# Reshaping a minibinder against the chaperone HscC

The starting design is an 83-residue minibinder modelled against the molecular chaperone HscC from Enterobacterales, possibly just one domain of it. It rests a helix on the target's strands and runs a short strand along their edge.

Target sequence: MDNATLAIGIDLGTTNSLIAVWQDGAAQLIPNKFGEYLTPSIISMDENKQILVGKPAAARKTSHPDKTAALFKRAMGSNTHWHLGEESFNAPELSSLVLRSLKEDAEDYLQQPIKDVVISVPAYFSDEQRKHTRLAAELAGLNAVRFDQ

Starting binder: QEFDLGQLFQGNPEELKTPEGKKQVFEIILAFFEFGYENMGASKEELRKNFEKVKKEMAEKLDVTEEEMEEMDRRFEELLKSL

Backbone model:
């Protein structure tokens, strides 16, 4: 049966990100794979060039700052780049990695694929910042429903 | 009935008791309110009723301060004016 009454909401935060489902008249926060509701908005590249997201990446913020990116929501809508070692990323690319992690958490929780999400954005976000947010969702395999407020 | 946020937490919400965590929870709730109004036929009266339930739930589970409650009131009224 399709998920016609199901809605997925994401708050892609500067420091932490959060995902919730609204289903059968009730909203529930979705825990990540560590059993926590908050996923740090942090990306790190390890020594095998594998991408770490959230809690494992946050653990490397002080020890491997040249391979770790944080606070990249502040650069949505701009041309800012982050270097994780020799690799370069922009804000929508880094944000997409967080969104992919949240998508996986939701799919594990719900035991079904998700595609459409509502992403909360600040009311002051410009058209370009909203465009970069949609791009981040697209890169993560999600479809961000436009949310004008 | 159609729009009920009364079962928001199924586990331990301790990590969300920071000012930042409480704000993030509320941001998602506001997004669901807007979704309900625009896509599910919720009335503004229904949103107000659910907002009162949300305030009660957050006060009970997240230790919301008086200042935080006032900000939630302000943000909710701003949302209703925008709809």
């Amino acid at each position: 049966m399709d998920n016609a009454t199901l809605a997925i909401g994401i708050d892609l935060g500067t420091t932490n990100s959060l995902i919730a489902v609204w289903q059968d008249g009730a909203a529930q926060l979705i825990p990540n794979k560590f059993g926590e509701y908050l996923t740090p908005s942090i990306i790190s590249m390890d020594e095998n060039k594998q991408i770490l997201v959230g809690k494992p990446a946050a653990a490397r913020k002080t020890s491997h700052p040249d391979k770790t990116a944080a606070l990249f929501k502040r650069a949505m809508g701009s041309n800012t780049h982050w270097h994780l070692g020799e690799e370069s990323f922009n804000a929508p690319e880094l944000s997409s990695l967080v969104l992919r992690s949240l998508k996986e958490d939701a799919e594990d929780y719900l035991q079904q694929p998700i595609k459409d999400v509502v992403i909360s954005v600040p009311a002051y976000f410009s058209d370009e910042q909203r465009k970069h947010t949609r791009l981040a969702a697209e890169l993560a395999g999600l479809n961000a429903v436009r949310f004008d407020q | 009935q159609e729009f009920d946020l009364g079962q928001l937490f199924q586990g331990n919400p301790e990590e969300l008791k920071t000012p930042e965590g409480k704000k993030q929870v509320f941001e998602i709730i506001l997004a669901f309110f807007e979704f309900g109004y625009e896509n599910m036929g919720a009335s503004k009266e229904e949103l107000r009723k659910n907002f009162e339930k949300v305030k009660k739930e957050m006060a009970e589970k997240l230790d919301v301060t008086e200042e935080e409650m006032e900000e939630m009131d302000r943000r909710f009224e701003e949302l209703l004016k925008s709809l």

On the binder's first helix, Ile28, Phe32 and Phe35 cover a largely nonpolar surface that includes the target's Ala7, Gly9, Ala20, Trp22 and Val118. The binder's Leu8 makes backbone hydrogen bonds with the target's Ala27 and Leu29, while its Glu15 and Leu16 lie against the target's Tyr37 and Leu38.

All the structures and binding changes here are a computational model's predictions, not experimental observations. Each new design is made from, and compared with, the best design so far.

## 1. What happens with aspartate in place of Gly6 and glycine in place of Gln10?

The binder's Gly6 has no lasting contact with the target, and its Gln10 leans on the target's Gln28. The result is a better predicted binder, and both mutations are kept.

Asp6 makes no steady contact either, but Gly10 hydrogen-bonds through its backbone to the target's Tyr37. Glycine's flexibility may let the loop settle there, though the two mutations' effects cannot be separated.

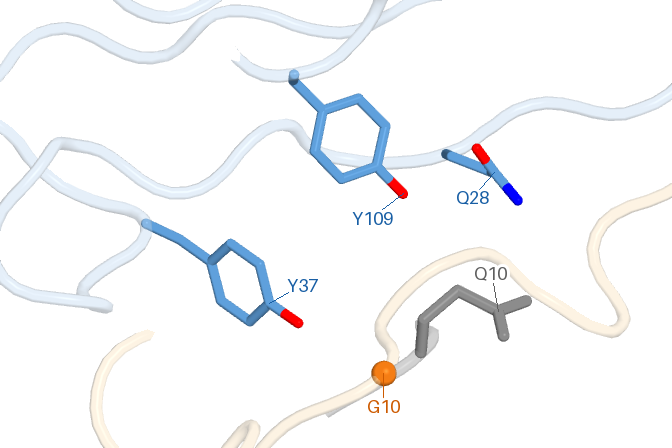
Glycine in place of Gln10, with the old side chain in gray, the new residue in orange and the target's Gln28, Tyr37 and Tyr109 in blue. Dashes in these pictures mark polar contacts in a single prediction; the text follows the consensus of the predictions, so the two can differ.

## 2. What about tyrosine in place of Phe3 and serine in place of Asp4?

The binder's Phe3 touches the target's Trp22 and Ala27. Its Asp4 rests on the target's Ala26 and pairs with the backbone of Gly25 and Ala27. This design is a poorer predicted binder and is set aside.

Of those target partners, Tyr3 keeps only Trp22 and Ser4 only Gly25. The binder's Met40 also leaves the tryptophan, suggesting that this end of the interface loosens.

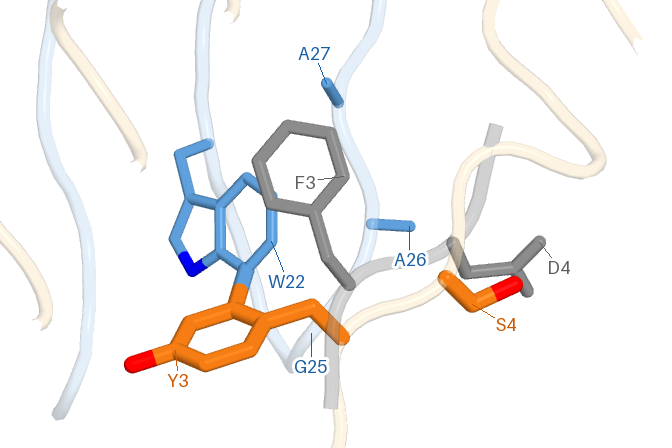
Tyrosine in place of Phe3 and serine in place of Asp4, beside the target's Trp22, Gly25, Ala26 and Ala27.

## 3. How does aspartate in place of Ala31 fare with isoleucine in place of Met40?

The binder's Ala31 just grazes the target's Val118 and Ser120, and its Met40 sits against the target's Thr5 and Trp22. The pair gives a much poorer predicted binder and is dropped.

Ile40 keeps methionine's partners, while Asp31 meets the target's Val118 and hydrogen-bonds to Ser120. That bond may not repay the cost of taking a charge out of water and setting it against a nonpolar surface, although Ile40 could also contribute.

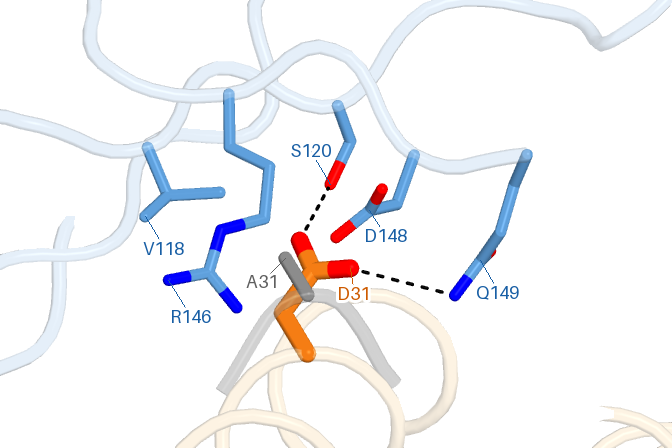
Aspartate in place of Ala31, with the target's Val118, Ser120, Arg146 and Asp148.

## 4. What does methionine in place of Leu16 do?

The binder's Leu16 nestles against the target's Tyr37 and Leu38. This single mutation makes a far poorer predicted binder, so leucine stays.

The model finds no reliable placement for the binder, leaving no new contacts to read. Both side chains are hydrophobic, so leucine's branched, less flexible shape may be what matters.

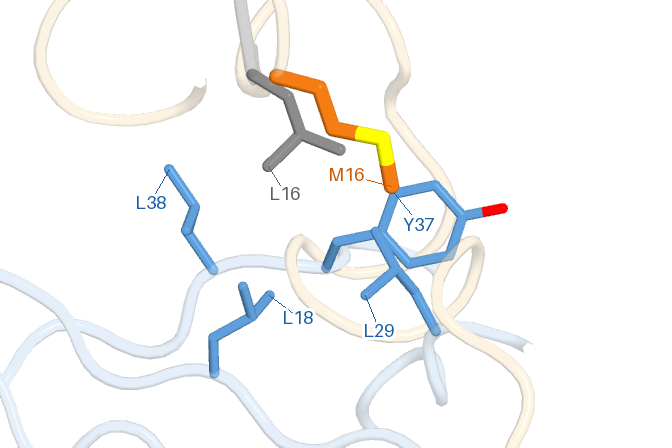
Methionine in place of Leu16, overlaid on the earlier design's pose near the target's Leu18, Leu29, Tyr37 and Leu38.

## 5. What comes of valine in place of Leu8 and arginine in place of Glu34?

The binder's Leu8 lies along the target's Ala27, Gln28 and Leu29, with a backbone hydrogen bond to the last. Its Glu34 sits near a like charge, the target's Asp148. The design is a much poorer predicted binder, and neither mutation is kept.

Arg34 forms a salt bridge with the target's Asp148 but approaches the positive Arg146. Val8 loses its backbone bond, and the binder's Asp4 loses its own to the target's Ala27. Weakened strand pairing is a plausible cause.

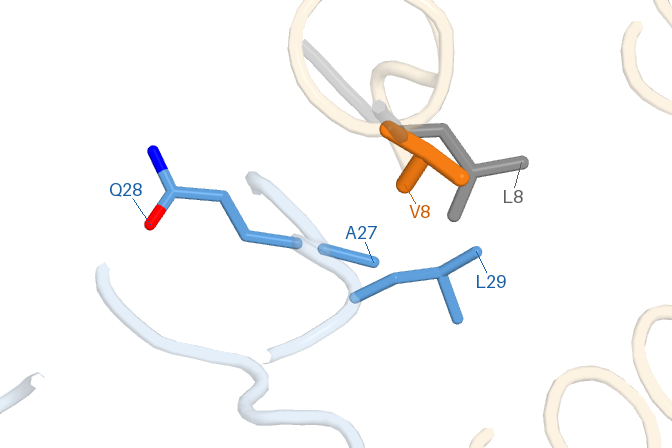
Valine in place of Leu8, alongside the target's Ala27, Gln28 and Leu29.

## 6. What about leucine in place of Gln7 and isoleucine in place of Ala31?

The binder's Gln7 hydrogen-bonds to the target's Gln28, while its Ala31 hardly reaches the target's Val118 and Ser120. Together the mutations make a better predicted binder, which becomes the best design so far.

Ile31 fills the space over the target's Gly9, Val118 and Ser120, where a larger nonpolar side chain probably suits. Leu7 only brushes the target's Ala27, but the strand pairing shifts, with the binder's Asp6 now bonding to the backbone of the target's Gly25 and Ala27. Either change could account for the gain.

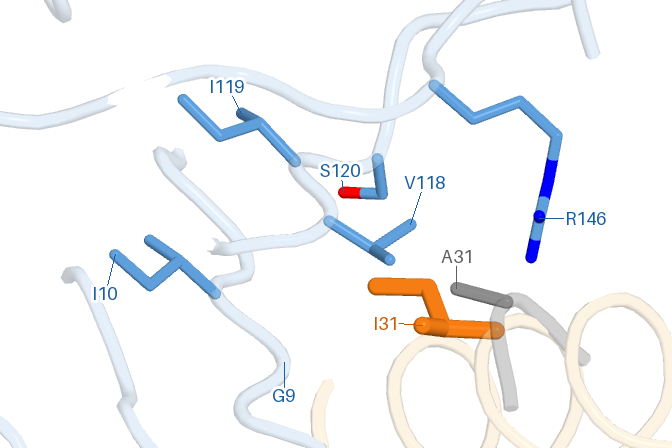
Isoleucine in place of Ala31, facing the target's Gly9, Val118 and Ser120.

## 7. How does isoleucine in place of Leu8 fare?

The binder's Leu8 now rests on the target's Ala26 and pairs with the backbone of Ala27. The swap yields a better predicted binder and is carried forward.

Ile8 has the same partners, so its contacts do not explain the gain. Isoleucine favors strands, as valine does, but it retains leucine's bulk, and the combination may steady this segment.

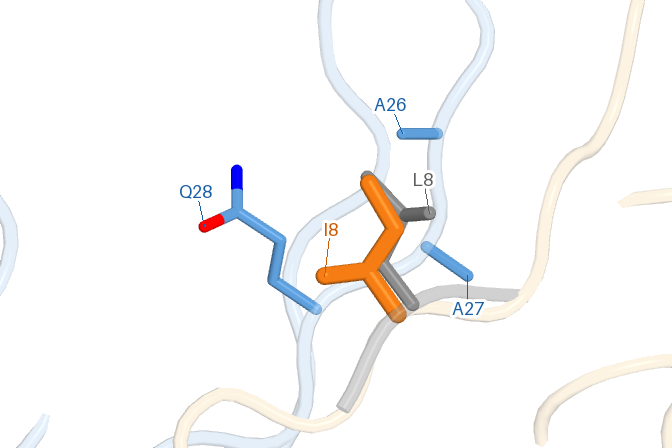
Isoleucine in place of Leu8, next to the target's Ala26, Ala27 and Gln28.

## 8. What happens with arginine in place of Glu15 and threonine in place of Ile31?

The binder's Glu15 lies close to the target's similarly charged Glu36 and hydrogen-bonds to the backbone of Tyr37 and Leu38. Its Ile31 covers the target's Gly9, Val118 and Ser120. This is a far poorer predicted binder, and it is discarded.

No dependable pose emerges. Arginine cannot accept hydrogen bonds as glutamate does, and threonine offers less nonpolar surface, so either could be responsible.

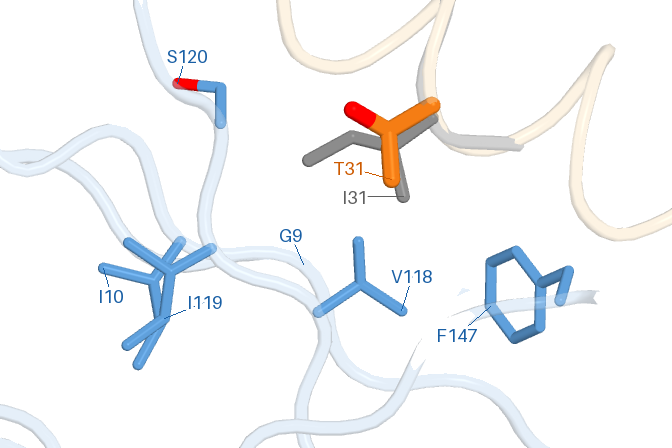
Threonine in place of Ile31, overlaid on the earlier design's pose by the target's Gly9, Val118 and Ser120.

## 9. What does proline in place of Leu5 do?

The binder's Leu5 sits against the target's Trp22. With proline the design is a poorer predicted binder, so leucine remains.

Pro5 only skims the target's Trp22 and Gly25, and the binder's Asp4 and Phe35 also lose contact with the tryptophan. The compact, rigid proline probably disturbs the cluster around that ring.

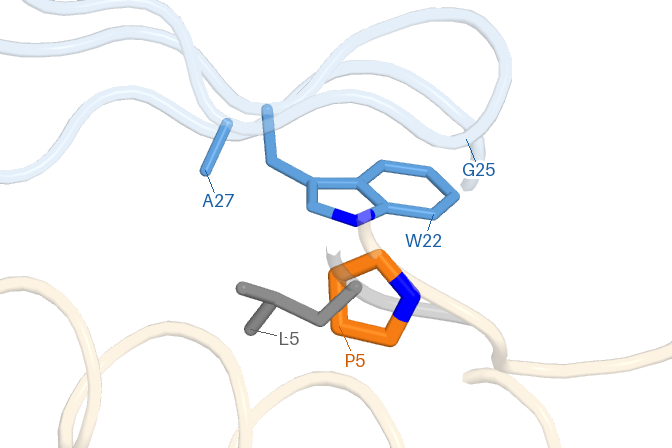
Proline in place of Leu5, near the target's Trp22, Gly25 and Ala27.

## 10. What about arginine in place of both Leu16 and Glu27?

The binder's Leu16 touches the target's Tyr37 and Leu38, and its Glu27 abuts the target's Asp11. A much poorer predicted binder results, and both mutations are dropped.

Arg27 gains a salt bridge with the target's Asp11, but Arg16 loses touch with Leu38. Given the methionine result, removing leucine is the likelier cause.

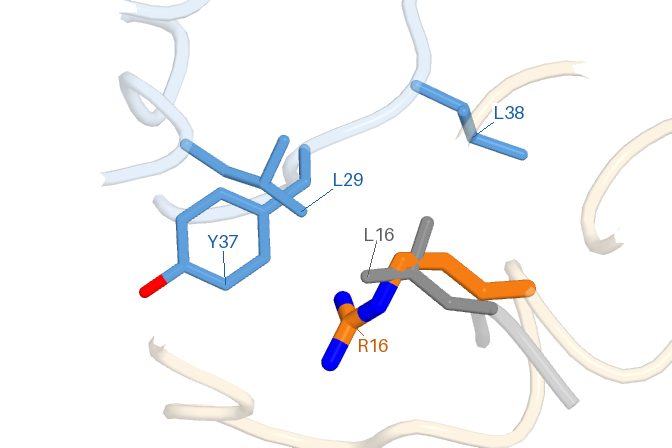
Arginine in place of Leu16, with the target's Leu29, Tyr37 and Leu38.

## 11. What comes of glycine in place of Glu34 and serine in place of Asn39?

Neither of these binder residues has a steady target contact in the best design so far. The new design is a comparable predicted binder and is not adopted.

Gly34 and Ser39 make no lasting contacts either, which probably explains why so little changes.

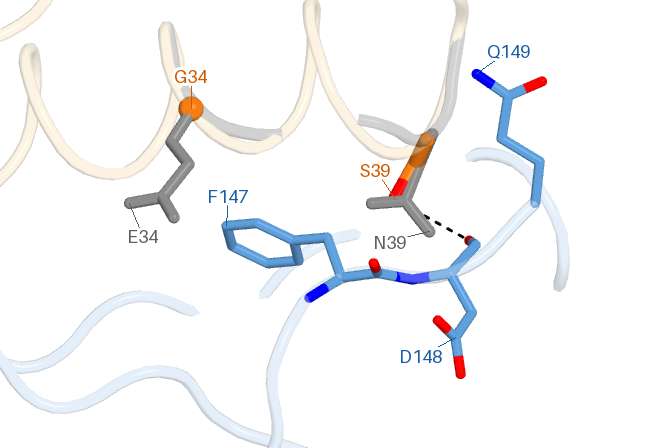
Glycine in place of Glu34 and serine in place of Asn39, shown with the target's Phe147, Asp148 and Gln149.

## 12. How does serine in place of Thr18 fare with arginine in place of Glu34?

Like its Glu34, the binder's Thr18 has no regular partner on the target. As a predicted binder this design is about level with the best so far, which stays in place.

Ser18 remains out of contact. Arg34 forms a salt bridge with the target's Asp148, and the binder's Glu38 forms one with the target's Arg146. Repulsion between the two arginines, and competition from water, may offset these attractions. The result also points to valine as the likelier problem in design 5.

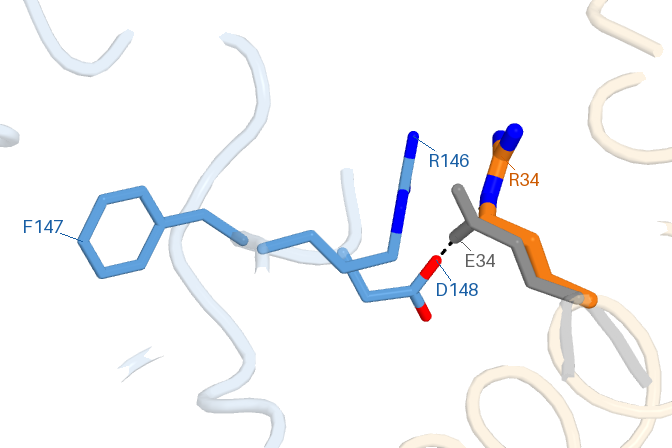
Arginine in place of Glu34, beside the target's Arg146, Phe147 and Asp148.

## 13. What happens with phenylalanine in place of Leu16 and glutamine in place of Glu34?

The binder's Leu16 rests on the target's Tyr37 and Leu38, while its Glu34 holds no steady contact. The outcome is a far poorer predicted binder, which is set aside.

Phe16 keeps both partners and adds the target's Leu29, and Gln34 only grazes the target's Arg146 and Asp148. These contacts do not explain the decline. Since binder position 34 has tolerated other changes, the ring probably fits less well than leucine.

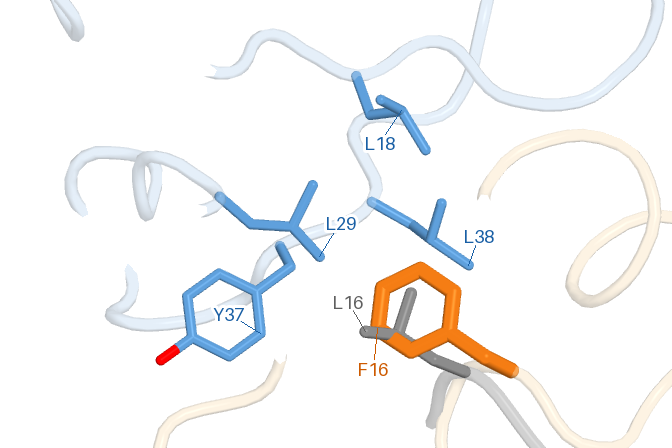
Phenylalanine in place of Leu16, among the target's Leu18, Leu29, Tyr37 and Leu38.

## 14. What about methionine in place of Glu15 and alanine in place of Val25?

The binder's Glu15 bonds to the backbone of the target's Tyr37 and Leu38, and its Val25 lightly touches the target's Leu18 and Leu29. This design is a much poorer predicted binder and is not kept.

The model cannot place it with confidence. Methionine lacks the carboxylate that makes those hydrogen bonds, though shrinking Val25 may matter too.

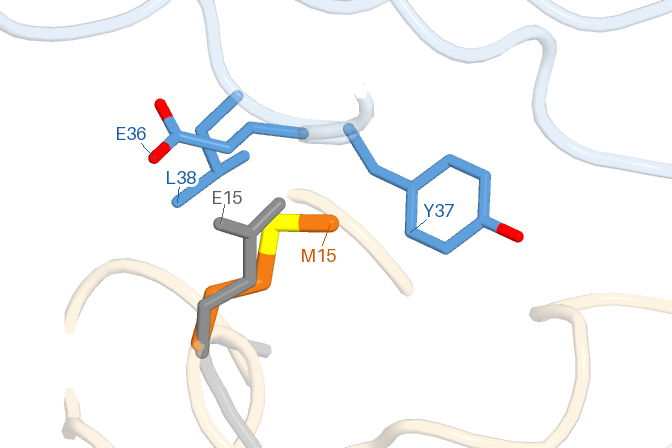
Methionine in place of Glu15, by the target's Glu36, Tyr37 and Leu38.

## 15. What comes of tyrosine in place of Glu15 and lysine in place of Glu27?

The binder's Glu15 sits near the target's Glu36 and its Glu27 against the target's Asp11, so both face other acids. Replacing them gives a far poorer predicted binder, and both glutamates stay.

The pose is again uncertain. Any relief from charge repulsion seems to be outweighed, perhaps by losing Glu15's hydrogen bonds.

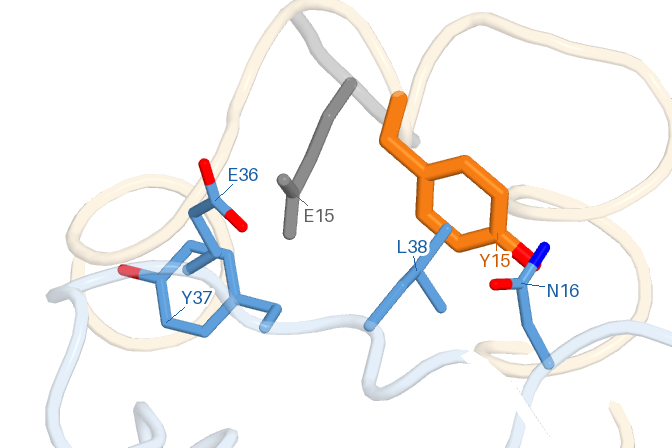
Tyrosine in place of Glu15, overlaid on the earlier design's pose near the target's Glu36, Tyr37 and Leu38.

## 16. How does tyrosine in place of Glu15 fare with valine in place of Met40?

The binder's Glu15 holds the target's backbone at Tyr37 and Leu38, and its Met40 leans on the target's Trp22. This pairing is a much poorer predicted binder and is also dropped.

No trustworthy pose appears. Glu15 is never mutated alone, but every design that replaces it ends this way, suggesting that it anchors the loop.

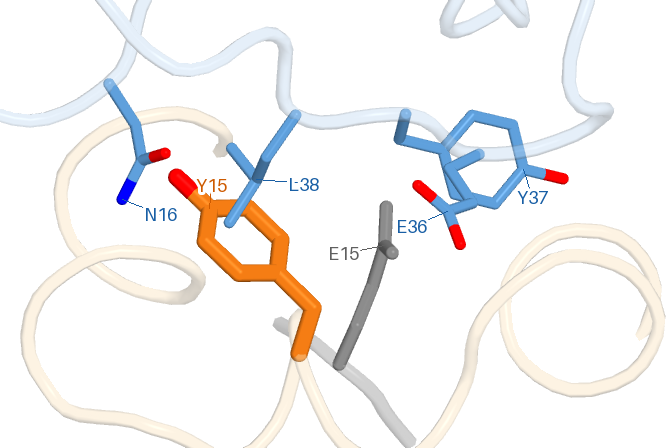
Tyrosine in place of Glu15, laid onto the earlier design's pose with the target's Asn16, Glu36, Tyr37 and Leu38.

## 17. What happens with isoleucine in place of Phe9 and arginine in place of Glu34?

The binder's Phe9 touches the target's Leu29, while its Glu34 has no steady partner. The combination is a better predicted binder and takes over as the best design so far.

Ile9 reaches the target's Tyr37 as well as Leu29, and Arg34 again pairs with the target's Asp148 beside Arg146. Arg34 brought no clear gain in design 12, so a better fit for isoleucine may be the difference, though it is not tested alone.

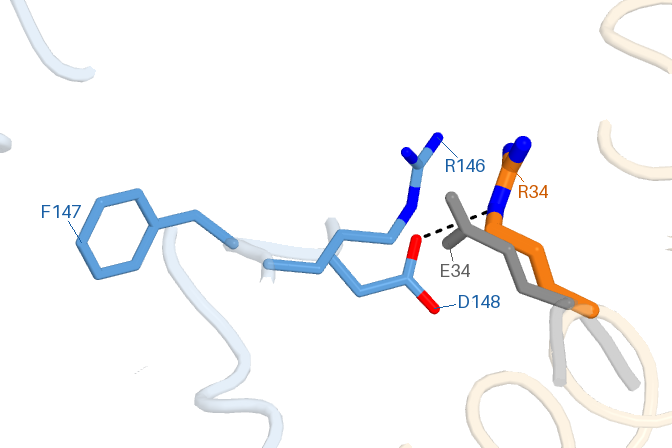
Arginine in place of Glu34, facing the target's Arg146, Phe147 and Asp148.

## 18. What does phenylalanine in place of Met40 do?

The binder's Met40 lies against the target's Thr5 and Trp22. The mutant is neither a better nor a poorer predicted binder to any clear degree, so methionine stays.

Phe40 touches the same residues, suggesting that either large hydrophobic side chain can serve here.

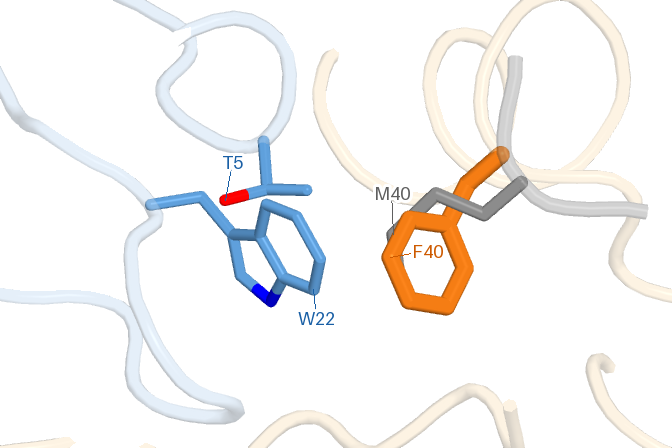
Phenylalanine in place of Met40, against the target's Thr5 and Trp22.

## The overall best design

Design 17 is the best overall, with a confidently modelled interface, and is a far better predicted binder than the starting design. It carries Asp6, Leu7, Ile8, Ile9, Gly10, Ile31 and Arg34.

Final binder: QEFDLDLIIGGNPEELKTPEGKKQVFEIILIFFRFGYENMGASKEELRKNFEKVKKEMAEKLDVTEEEMEEMDRRFEELLKSL

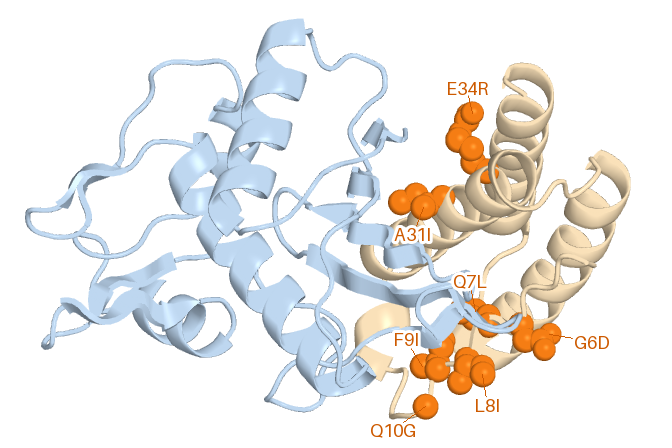
The final complex, with the target in pale blue, the binder in pale orange and the side chains that differ from the start as orange spheres.

## What HscC wants from a binder

The predictions favor a nonpolar helix face over the target's strands. The binder's Ile28, Phe32 and Phe35 provide it throughout, and isoleucine at position 31 extends it over the target's Gly9, Val118 and Ser120. Designs with aspartate or threonine there fare badly, though each carries a second mutation.

Along the strand edge, the predictions favor backbone pairing with the target's Gly25 and Ala27, supported by isoleucine at binder position 8. Ile9 and Gly10 accompany gains and bring the following loop against the target's Tyr37. Around the target's Trp22, the preferred binder residues are Phe3, Asp4, Leu5 and a large hydrophobic side chain at position 40. Proline at position 5 is one to avoid.

The least forgiving site appears to be the target's Tyr37 and Leu38. Here the predictions favor keeping the binder's Glu15 for its hydrogen bonds, despite the neighboring acid, and Leu16 over methionine, arginine or phenylalanine. Binder position 34 is far more tolerant, and a new salt bridge, there or elsewhere, is not enough by itself to expect tighter binding.